# FliT minibinder, mutation by mutation: what the target's surface seems to want

Target, flagellar protein FliT from Betaproteobacteria (possibly one domain of it): MNSFEIITIYEAILATTGQMLKAVQSADWENLIVLERECGRLTKILIINDESKMLSGELRQRKVEIIRQILADDAEIRTLTQPWMVQLQNILSNTVTNVGYFRHRTRQ

Starting binder, an 81-residue minibinder: MSRLERLKRLARRVLRRYARGNGILYHALLINIYLAIRRAQAEEARGEEASEEDEAYVEELEEEVERAMEAGERMEREERR

This is the structural model for those sequences.
């Protein structure tokens, strides 16, 4: 895979993260799943091809700019999904039951 | 280990990665794991037994998480450059 093809993959990832943000904004969770899988597929193409050896200074600067924009999309999605993540974290913080059960149950 | 405890364990793994940086590959996974937890809690509250389909879905989520984490490690390396 040449340097221009690598940049094209990064641009496709960024386009996908933009679509993910729109899906979150419209609560389109089914589309969000599809888009996240596509983003993962595109990312694995980069892993397989080890692109770091092939980028020149100008293309490397373009890659860095694209990654910054991907991170901005991620930050916006985090803000929009925070209520769901809070609910999940609350569920996960409930860890007491099994320990109390063993200490309490049979020796009284 | 119960399906509920497996799902909670999986959620903790993903949340640790999600908290460290770019979470773009984990948003839908966390939502799906959350929904699966809520389903398992409701089933336990009603005394219902897990189906083979419920078990297969947990295994599918575990596999999806492994694939996402492999891809996410690549993205994290590129961010540090």
């Amino acid at each position: 895979m040449n340097s221009f093809e690598i940049i094209t993959i990064y641009e496709a990832i960024l386009a996908t993260t933009g679509q993910m943000l729109k899906a979150v904004q419209s609560a389109d969770w089914e589309n969000l799943i599809v888009l996240e899988r596509e983003c993962g597929r595109l990312t694995k193409i980069l892993i397989i091809n080890d692109e770091s050896k092939m980028l020149s200074g100008e293309l490397r600067q373009r890659k860095v700019e694209i990654i910054r924009q991907i991170l901005a999309d991620d930050a916006e999605i985090r803000t929009l999904t925070q209520p769901w993540m809070v609910q999940l974290q609350n569920i996960l913080s409930n860890t007491v039951t099994n320990v109390g059960y063993f200490r309490h149950r049979t020796r009284q | 280990m119960s399906r509920l405890e497996r799902l909670k364990r999986l959620a903790r793994r993903v949340l640790r990665r999600y908290a460290r940086g770019n979470g773009i590959l984990y948003h839908a996974l966390l939502i799906n794991i959350y929904l699966a937890i809520r389903r398992a809690q409701a089933e336990e509250a009603r005394g219902e037994e897990a189906s083979e389909e419920d078990e297969a879905y947990v295994e599918e989520l575990e596999e999806e998480v492994e694939r996402a984490m492999e891809a996410g490690e690549r993205m994290e390396r590129e961010e540090r450059r």

## The site

FliT is best known as a chaperone for the flagellar cap protein. The site was mostly helical. One stretch, from W84 through M85 and L88 to I91 and L92, was largely nonpolar. Nearer the other end, charged side chains such as E36, R37, K44, E51, K63 and D74 sat among smaller greasy patches.

The binder had three helices. Helix 1 lay along L88 and L92, a loop around G23 and I24 reached D74, helix 2 ran past E36 and on to W84 and I91, and helix 3 covered T43, I47 and K63.

Structures and binding effects here all came out of a prediction model, so treat them as reasonable guesses, not measurements. Each mutant was built on the best design so far, which I'll call the template.

## Helix 2, helix 3 and the first loop

The first mutant was Y34F/R74K. On the binder, Y34 (helix 2) packed on the target's W84, Q87, L88 and I91, while R74 (helix 3) packed on I47 and paired with D50. Following Y34F/R74K, the binder was predicted to bind the target much more strongly, so it became the template. F34 kept Q87, L88 and I91. K74 swapped D50 for a salt bridge with E51 and also touched T43 and L46. Losing a hydroxyl on a mostly nonpolar surface may have helped, but the two mutations weren't separated.

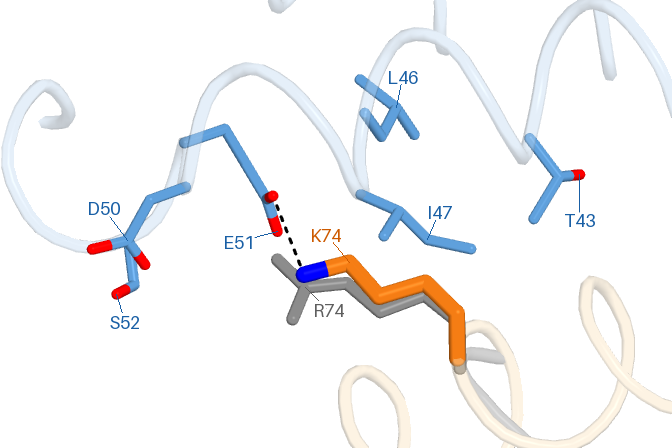
Close-up of R74K, with the old side chain in gray, the new one in orange and target residues T43, L46, I47, D50, E51 and S52 in blue. Here and below, any dashes link polar atoms that lie close in one sampled model; the text goes by what most predictions agree on, which may be fewer bonds.

Next came I24P/E64A. I24, in the loop after helix 1, packed on T17, M20 and D74 and held D74 through a backbone H-bond. E64 on helix 3 formed a salt bridge with R37. Relative to the template, I24P/E64A made the predicted interaction far weaker, and the template stayed put. The model couldn't settle on a placement, so there were no new contacts to read. Proline's stiff backbone and the lost charge beside R37 were both suspects.

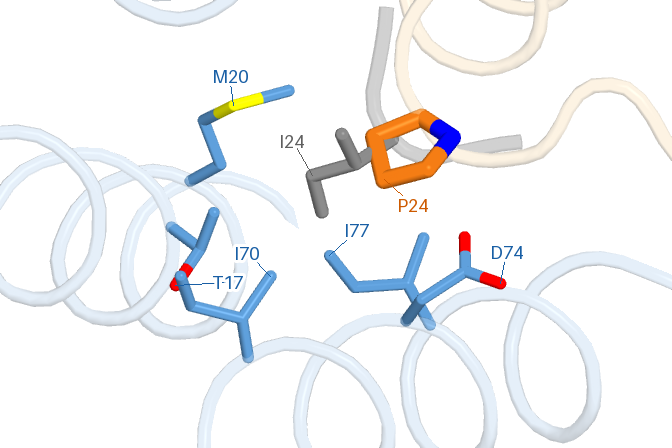
Close-up of I24P, with target residues T17, M20, I70, D74 and I77.

N32E/R81Q changed one residue on helix 2 and the last residue of the chain. N32 made only slight contact with I33. R81 packed on S52 and made a backbone H-bond to R60. From what the model said, N32E/R81Q likely enhanced binding, and the pair was carried forward. E32 now packed on I33 and formed a salt bridge with R37, while Q81 kept its backbone H-bond. My guess is that trading toward negative charge beside basic target residues helped, though the shares of the two can't be split.

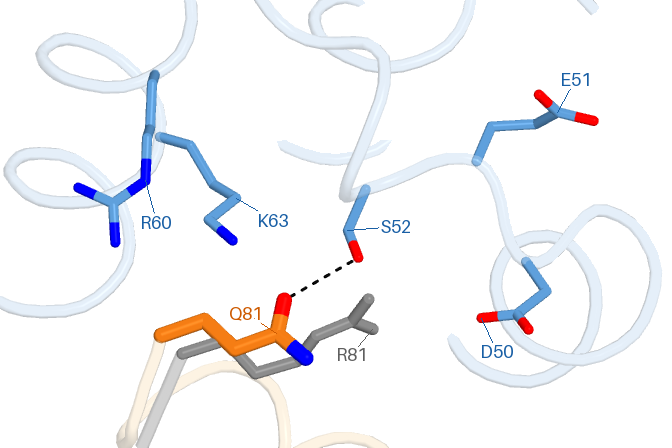
Close-up of R81Q, with target residues D50, E51, S52, R60 and K63.

I24P then turned up as a single mutation. In this template I24 packed on T17, M20, I70 and D74, with the same backbone H-bond to D74. Looked at I24P alone; predicted call: sharply reduces binding. The template was kept. P24 only grazed L71 and D74, and the H-bond was gone. Nearby, N22 let go of L71, E64 stopped packing on R37 and K74 lost T43. The likely reason is that proline couldn't stand in for isoleucine's backbone and side-chain contacts. That makes it a strong suspect in the earlier pair too, while E64A remains untested by itself.

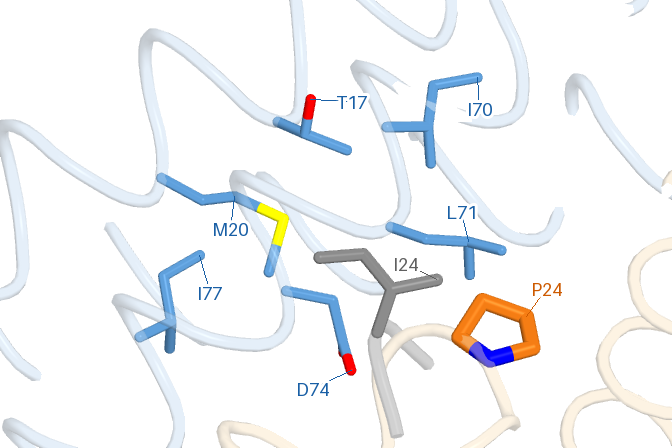
Close-up of I24P, with target residues T17, M20, I70, L71, D74 and I77.

## Helix 3 beside T43, helix 2 beside E36

A71V swapped a small helix 3 residue that packed on T43. A71V in the binder: likely a poorer binder than the template, which therefore stayed. V71 touched both T43 and K44, so the local contact actually grew. Elsewhere, I24 traded I70 for C39, L30 lost L88 and K74 lost T43. Extra greasy bulk may have fitted poorly beside these polar residues, but the contacts don't settle it.

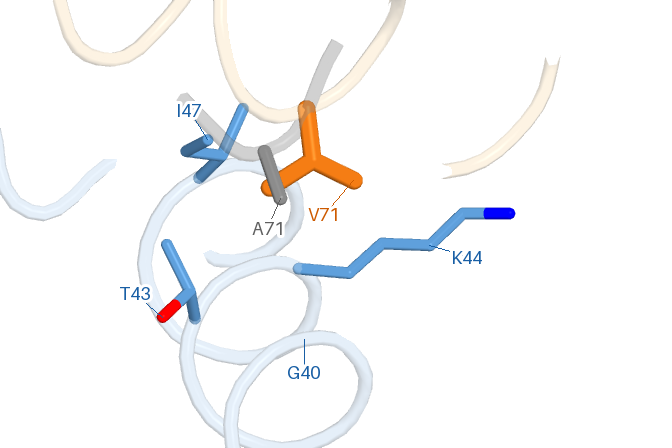
Close-up of A71V, with target residues G40, T43, K44 and I47.

In A28R/E79R, two positions became arginine. A28 on helix 2 packed on L32, I33 and E36 and made a backbone H-bond to E36. E79 on helix 3 packed on I67. Following A28R/E79R, the binder was predicted to bind the target much more weakly, and the template held. No trustworthy placement came out. A long, charged side chain where a methyl group had nestled against L32 and I33 is a plausible cause, but E79R could share the blame.

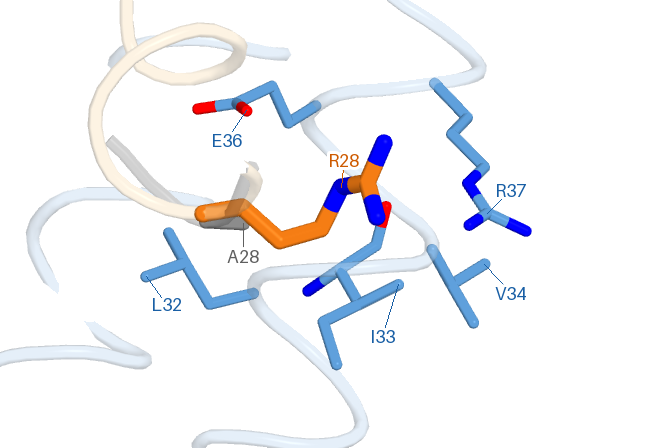
Close-up of A28R, laid onto the earlier design's pose, with target residues L32, I33, V34, E36 and R37.

L15Y/A71N paired a helix 1 mutation with another try at position 71. L15 packed on L88, and A71 packed on T43. Relative to the template, L15Y/A71N made the predicted interaction neither stronger nor weaker, so nothing was carried forward. Y15 left L88 for Q89, packing on it and forming an H-bond. N71 kept T43, reached G40 and made a side-chain H-bond to its backbone. M75 also picked up I13. The new polar contacts may simply have paid for the lost nonpolar one.

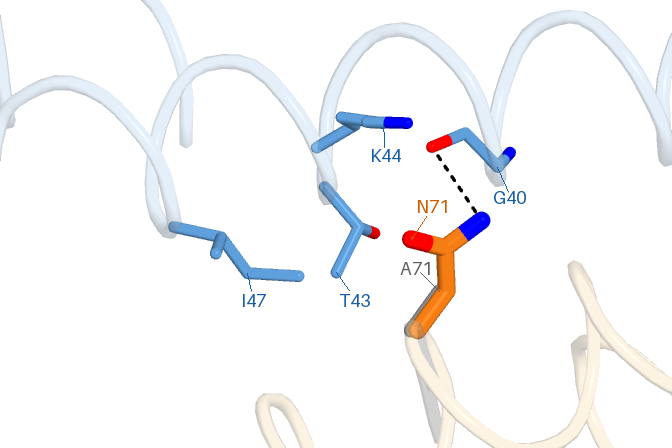
Close-up of A71N, with target residues G40, T43, K44 and I47.

## The glycine loop and the face of helix 3

G23D/E60Y touched the loop and helix 3. G23 made a backbone H-bond to D74, while E60 sat at the edge, only just in reach of R37. From what the model said, G23D/E60Y likely diminished binding, and by a lot. The template was unchanged. Again there was no reliable placement to inspect. An aspartate at 23 would put negative charge close to the target's D74, which is a reasonable suspicion, but E60Y came along with it.

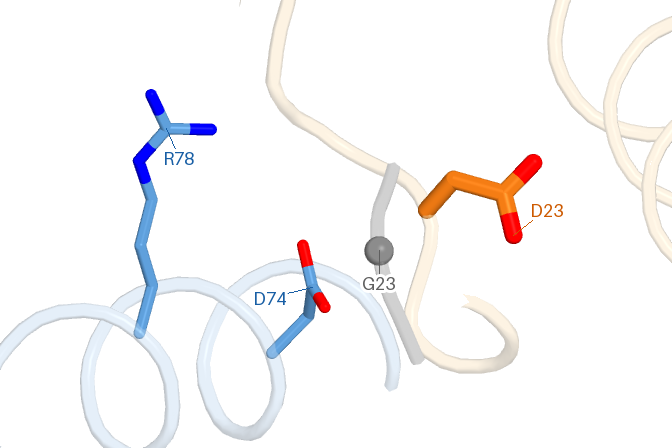
Close-up of G23D, with target residues D74 and R78.

E70V replaced a charged helix 3 residue that made marginal contact with K44 and I47 in this template. Looked at E70V; predicted call: does nothing to binding. The template stayed. V70 still brushed I47 but no longer K44. E78 gained I67 and K74 lost L46. With so little contact at the start, there was probably little to lose.

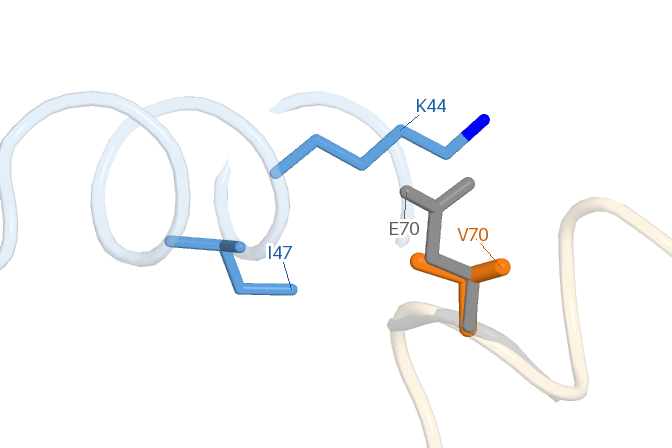
Close-up of E70V, with target residues K44 and I47.

## The nonpolar stretch from W84 to L92

F34E/I37A hit two neighbors on helix 2. F34 packed on W84, Q87, L88 and I91, and I37 packed on I91. F34E/I37A in the binder: likely a much poorer binder than the template, so the template survived. The model offered no dependable pose. Putting a negative charge among these mostly nonpolar side chains probably hurt, and trimming I37 to alanine may have added to it. The pair doesn't say how much each cost.

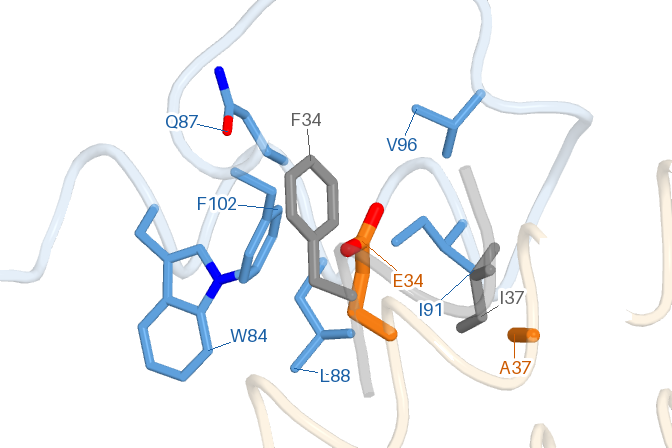
Close-up of F34E and I37A, with target residues W84, Q87, L88, I91, V96 and F102.

R12Y was a helix 1 mutation at the far end of the same stretch. R12 packed on L92, and its side chain made an H-bond to L92's backbone. Following R12Y, the binder was predicted to bind the target as strongly as before, and the template was kept. Y12 made only glancing contact with L92 and the H-bond disappeared, while K8 gained T95. That H-bond apparently wasn't worth much in the model's eyes.

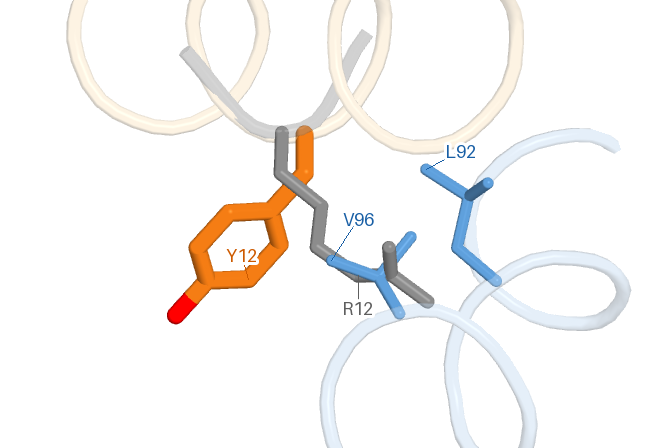
Close-up of R12Y, with target residues L92 and V96.

A11E sat one residue earlier on helix 1. A11 was a small side chain packed on L88 and L92. Relative to the template, A11E made the predicted interaction far weaker, and the template didn't move. There was no credible placement for E11. Since this was a single mutation, the loss belongs to it, most likely because a larger, charged side chain had replaced a methyl group between two leucines.

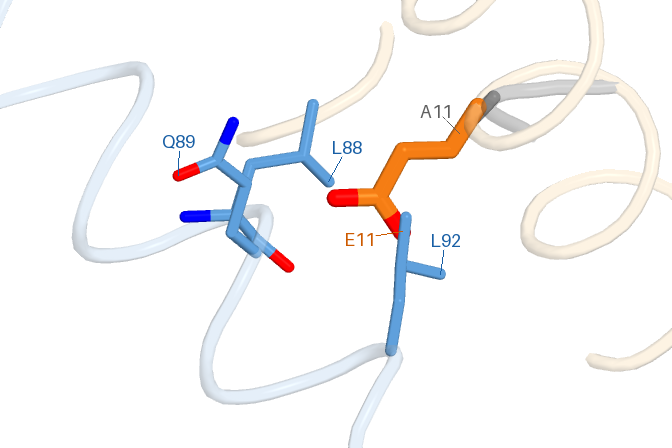
Close-up of A11E, laid onto the earlier design's pose, with target residues L88, Q89 and L92.

## The loop residue facing C39

L25K/E78P combined the loop with helix 3. L25 packed on C39. E78 made an H-bond to Y10 and a salt bridge with K63. From what the model said, L25K/E78P likely diminished binding, again by a wide margin, so the template remained. No firm pose emerged. Proline tends to disrupt a helix and would also remove the charge facing K63, while lysine gives up a nonpolar contact. Either could be responsible.

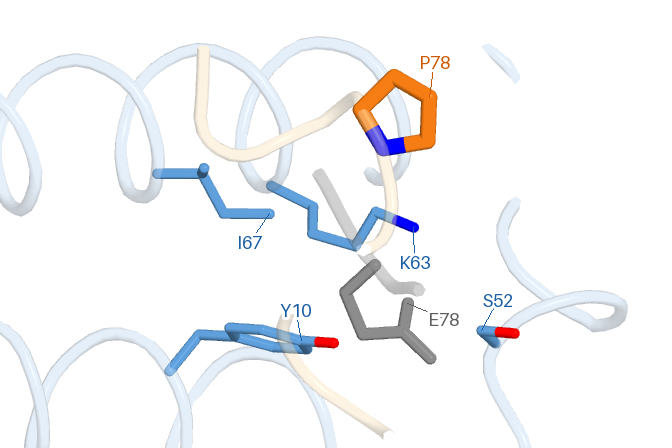
Close-up of E78P, laid onto the earlier design's pose, with target residues Y10, S52, K63 and I67.

L25F changed the same loop residue alone, starting from the same leucine packed on C39. Looked at L25F; predicted call: enhances binding. It became the new template. F25 kept C39 and spread onto G40 and T43. Elsewhere, R38 picked up I91, and E70 gained a salt bridge with K44 and packing on I47. The larger aromatic ring probably just covered more of the target.

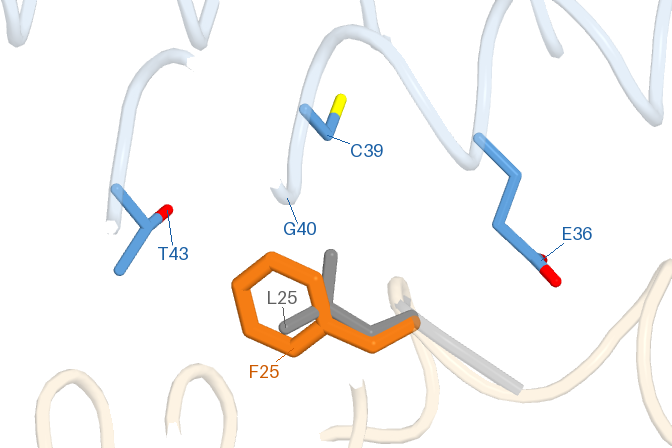
Close-up of L25F, with target residues E36, C39, G40 and T43.

## The middle of helix 2 and the rest of helix 3

H27K/I31W changed two helix 2 residues. H27 packed on I77 and R78, H-bonded to D74 and made a backbone H-bond to E36. I31 packed on W29 and W84. H27K/I31W in the binder: likely a far poorer binder than the template, which stayed. Oddly, K27 kept all those partners, with a salt bridge to D74, and W31 kept both tryptophans. L30 gained W84, but A11 lost L88, I24 lost M20 and L35 lost W84. Those small shifts don't explain such a large predicted drop.

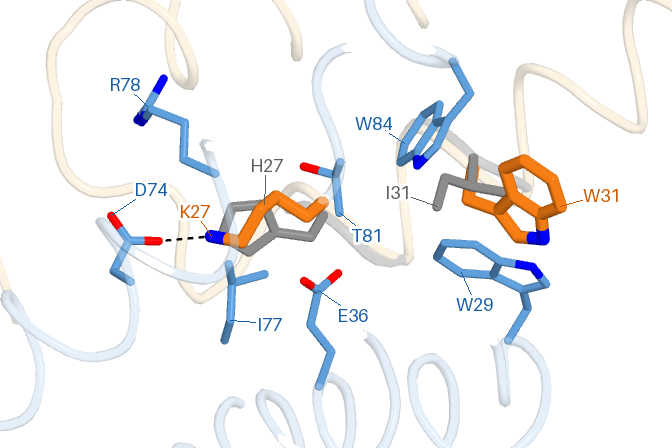
Close-up of H27K and I31W, with target residues W29, E36, D74, I77, R78, T81 and W84.

E70D/M75L went back to helix 3. E70 now had its salt bridge with K44 and packed on I47, and M75 lightly touched Y10, I13 and T43. Following E70D/M75L, the binder was predicted to bind the target as strongly as before, with the template retained. D70 lost K44 and only skimmed I47, plausibly because it is shorter. L75 packed on I67 instead. Y18 gained an H-bond to T81, while Q81 lost one to K63.

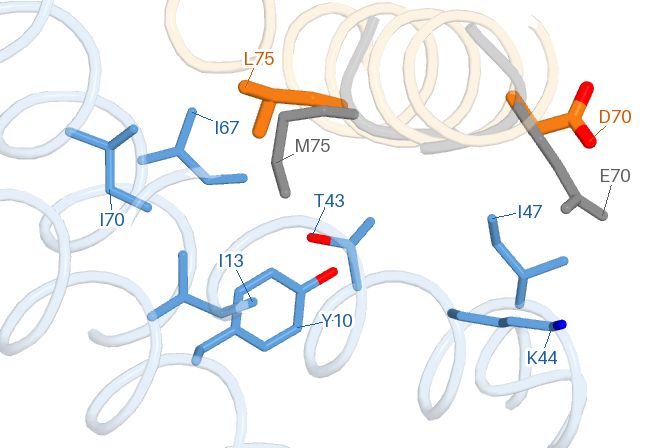
Close-up of M75L and E70D, with target residues Y10, I13, T43, K44, I47, I67 and I70.

E70I/E78R removed two acids from helix 3: E70, with the contacts just described, and E78, in a salt bridge with K63. Relative to the template, E70I/E78R made the predicted interaction weaker, and the template stood. I70 barely met I47. R78 turned to E51, packing on it and forming a salt bridge. I24 lost M20, L30 lost L88 and Q81 lost its H-bond to K63. Placing positive charge near K63 may have been the problem, but E70I can't be ruled out.

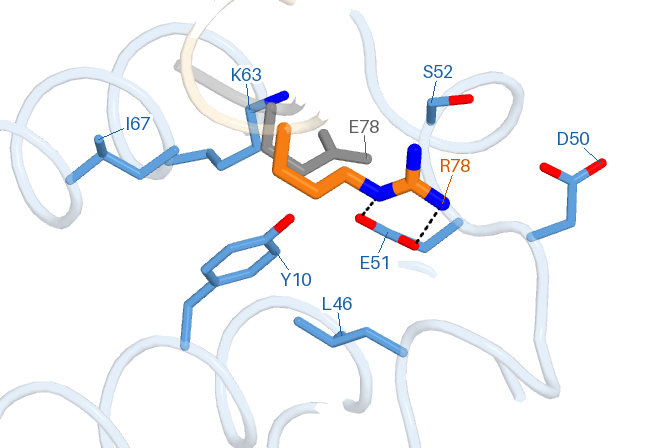
Close-up of E78R, with target residues Y10, L46, D50, E51, S52, K63 and I67.

A28G shaved helix 2 down where A28 packed on L32, I33 and E36 and made its backbone H-bond to E36. From what the model said, A28G likely had no effect on binding, so the template was left alone. G28 kept the backbone H-bond but lost the side-chain packing. E78 gained I67 as E79 lost it. The methyl group seemingly contributed little.

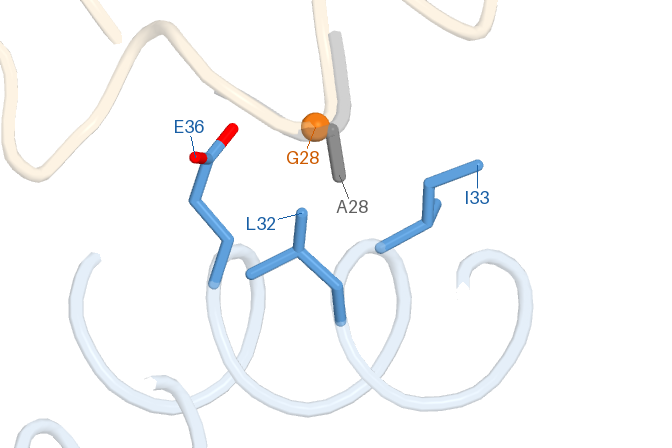
Close-up of A28G, with target residues L32, I33 and E36.

## Where it ended up

The best design overall was the L25F mutant, which also carried Y34F, R74K, N32E and R81Q. It was predicted to bind much more strongly than the starting binder.

Final binder: MSRLERLKRLARRVLRRYARGNGIFYHALLIEIFLAIRRAQAEEARGEEASEEDEAYVEELEEEVERAMEAGEKMEREERQ

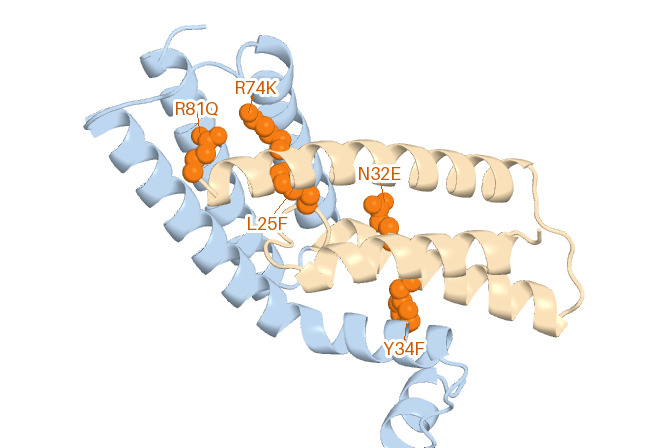
The whole final complex, with the target in pale blue, the binder in pale orange and the side chains that differ from the start as orange spheres.

## What this target wants from a binder

The predictions favor a nonpolar helix 2 face against W84, M85, L88 and I91, carried by L30, I31, F34, L35 and I37. Phenylalanine at 34 arrived in a winning pair, and glutamate there fell in a losing one. On helix 1, position 11 should stay small and uncharged between L88 and L92. That call is firmer, because A11E was tested alone.

In the loop, keep I24: proline failed there even by itself. Position 25 favors a broad aromatic side chain over C39, G40 and T43. Glycine at 23 looks sensible next to D74, though aspartate was only tried alongside another mutation.

Position 28 wants something small; alanine and glycine came out level, and arginine sat in a losing pair. At 71, alanine was preferred to valine, and asparagine was tolerated alongside L15Y.

Around the rim, match charges: E32 and E64 toward R37, K74 toward E51, and E78 toward K63. These rest on contacts and paired mutations, so hold them loosely. Positions 12 and 70 look more forgiving, since R12Y and E70V each changed nothing by prediction.

Above all, avoid charge buried against the leucines, proline at 24, and the assumption that more contacts mean better binding. A71V gained a local contact and still came out worse, and H27K/I31W kept its main contacts and fell a long way.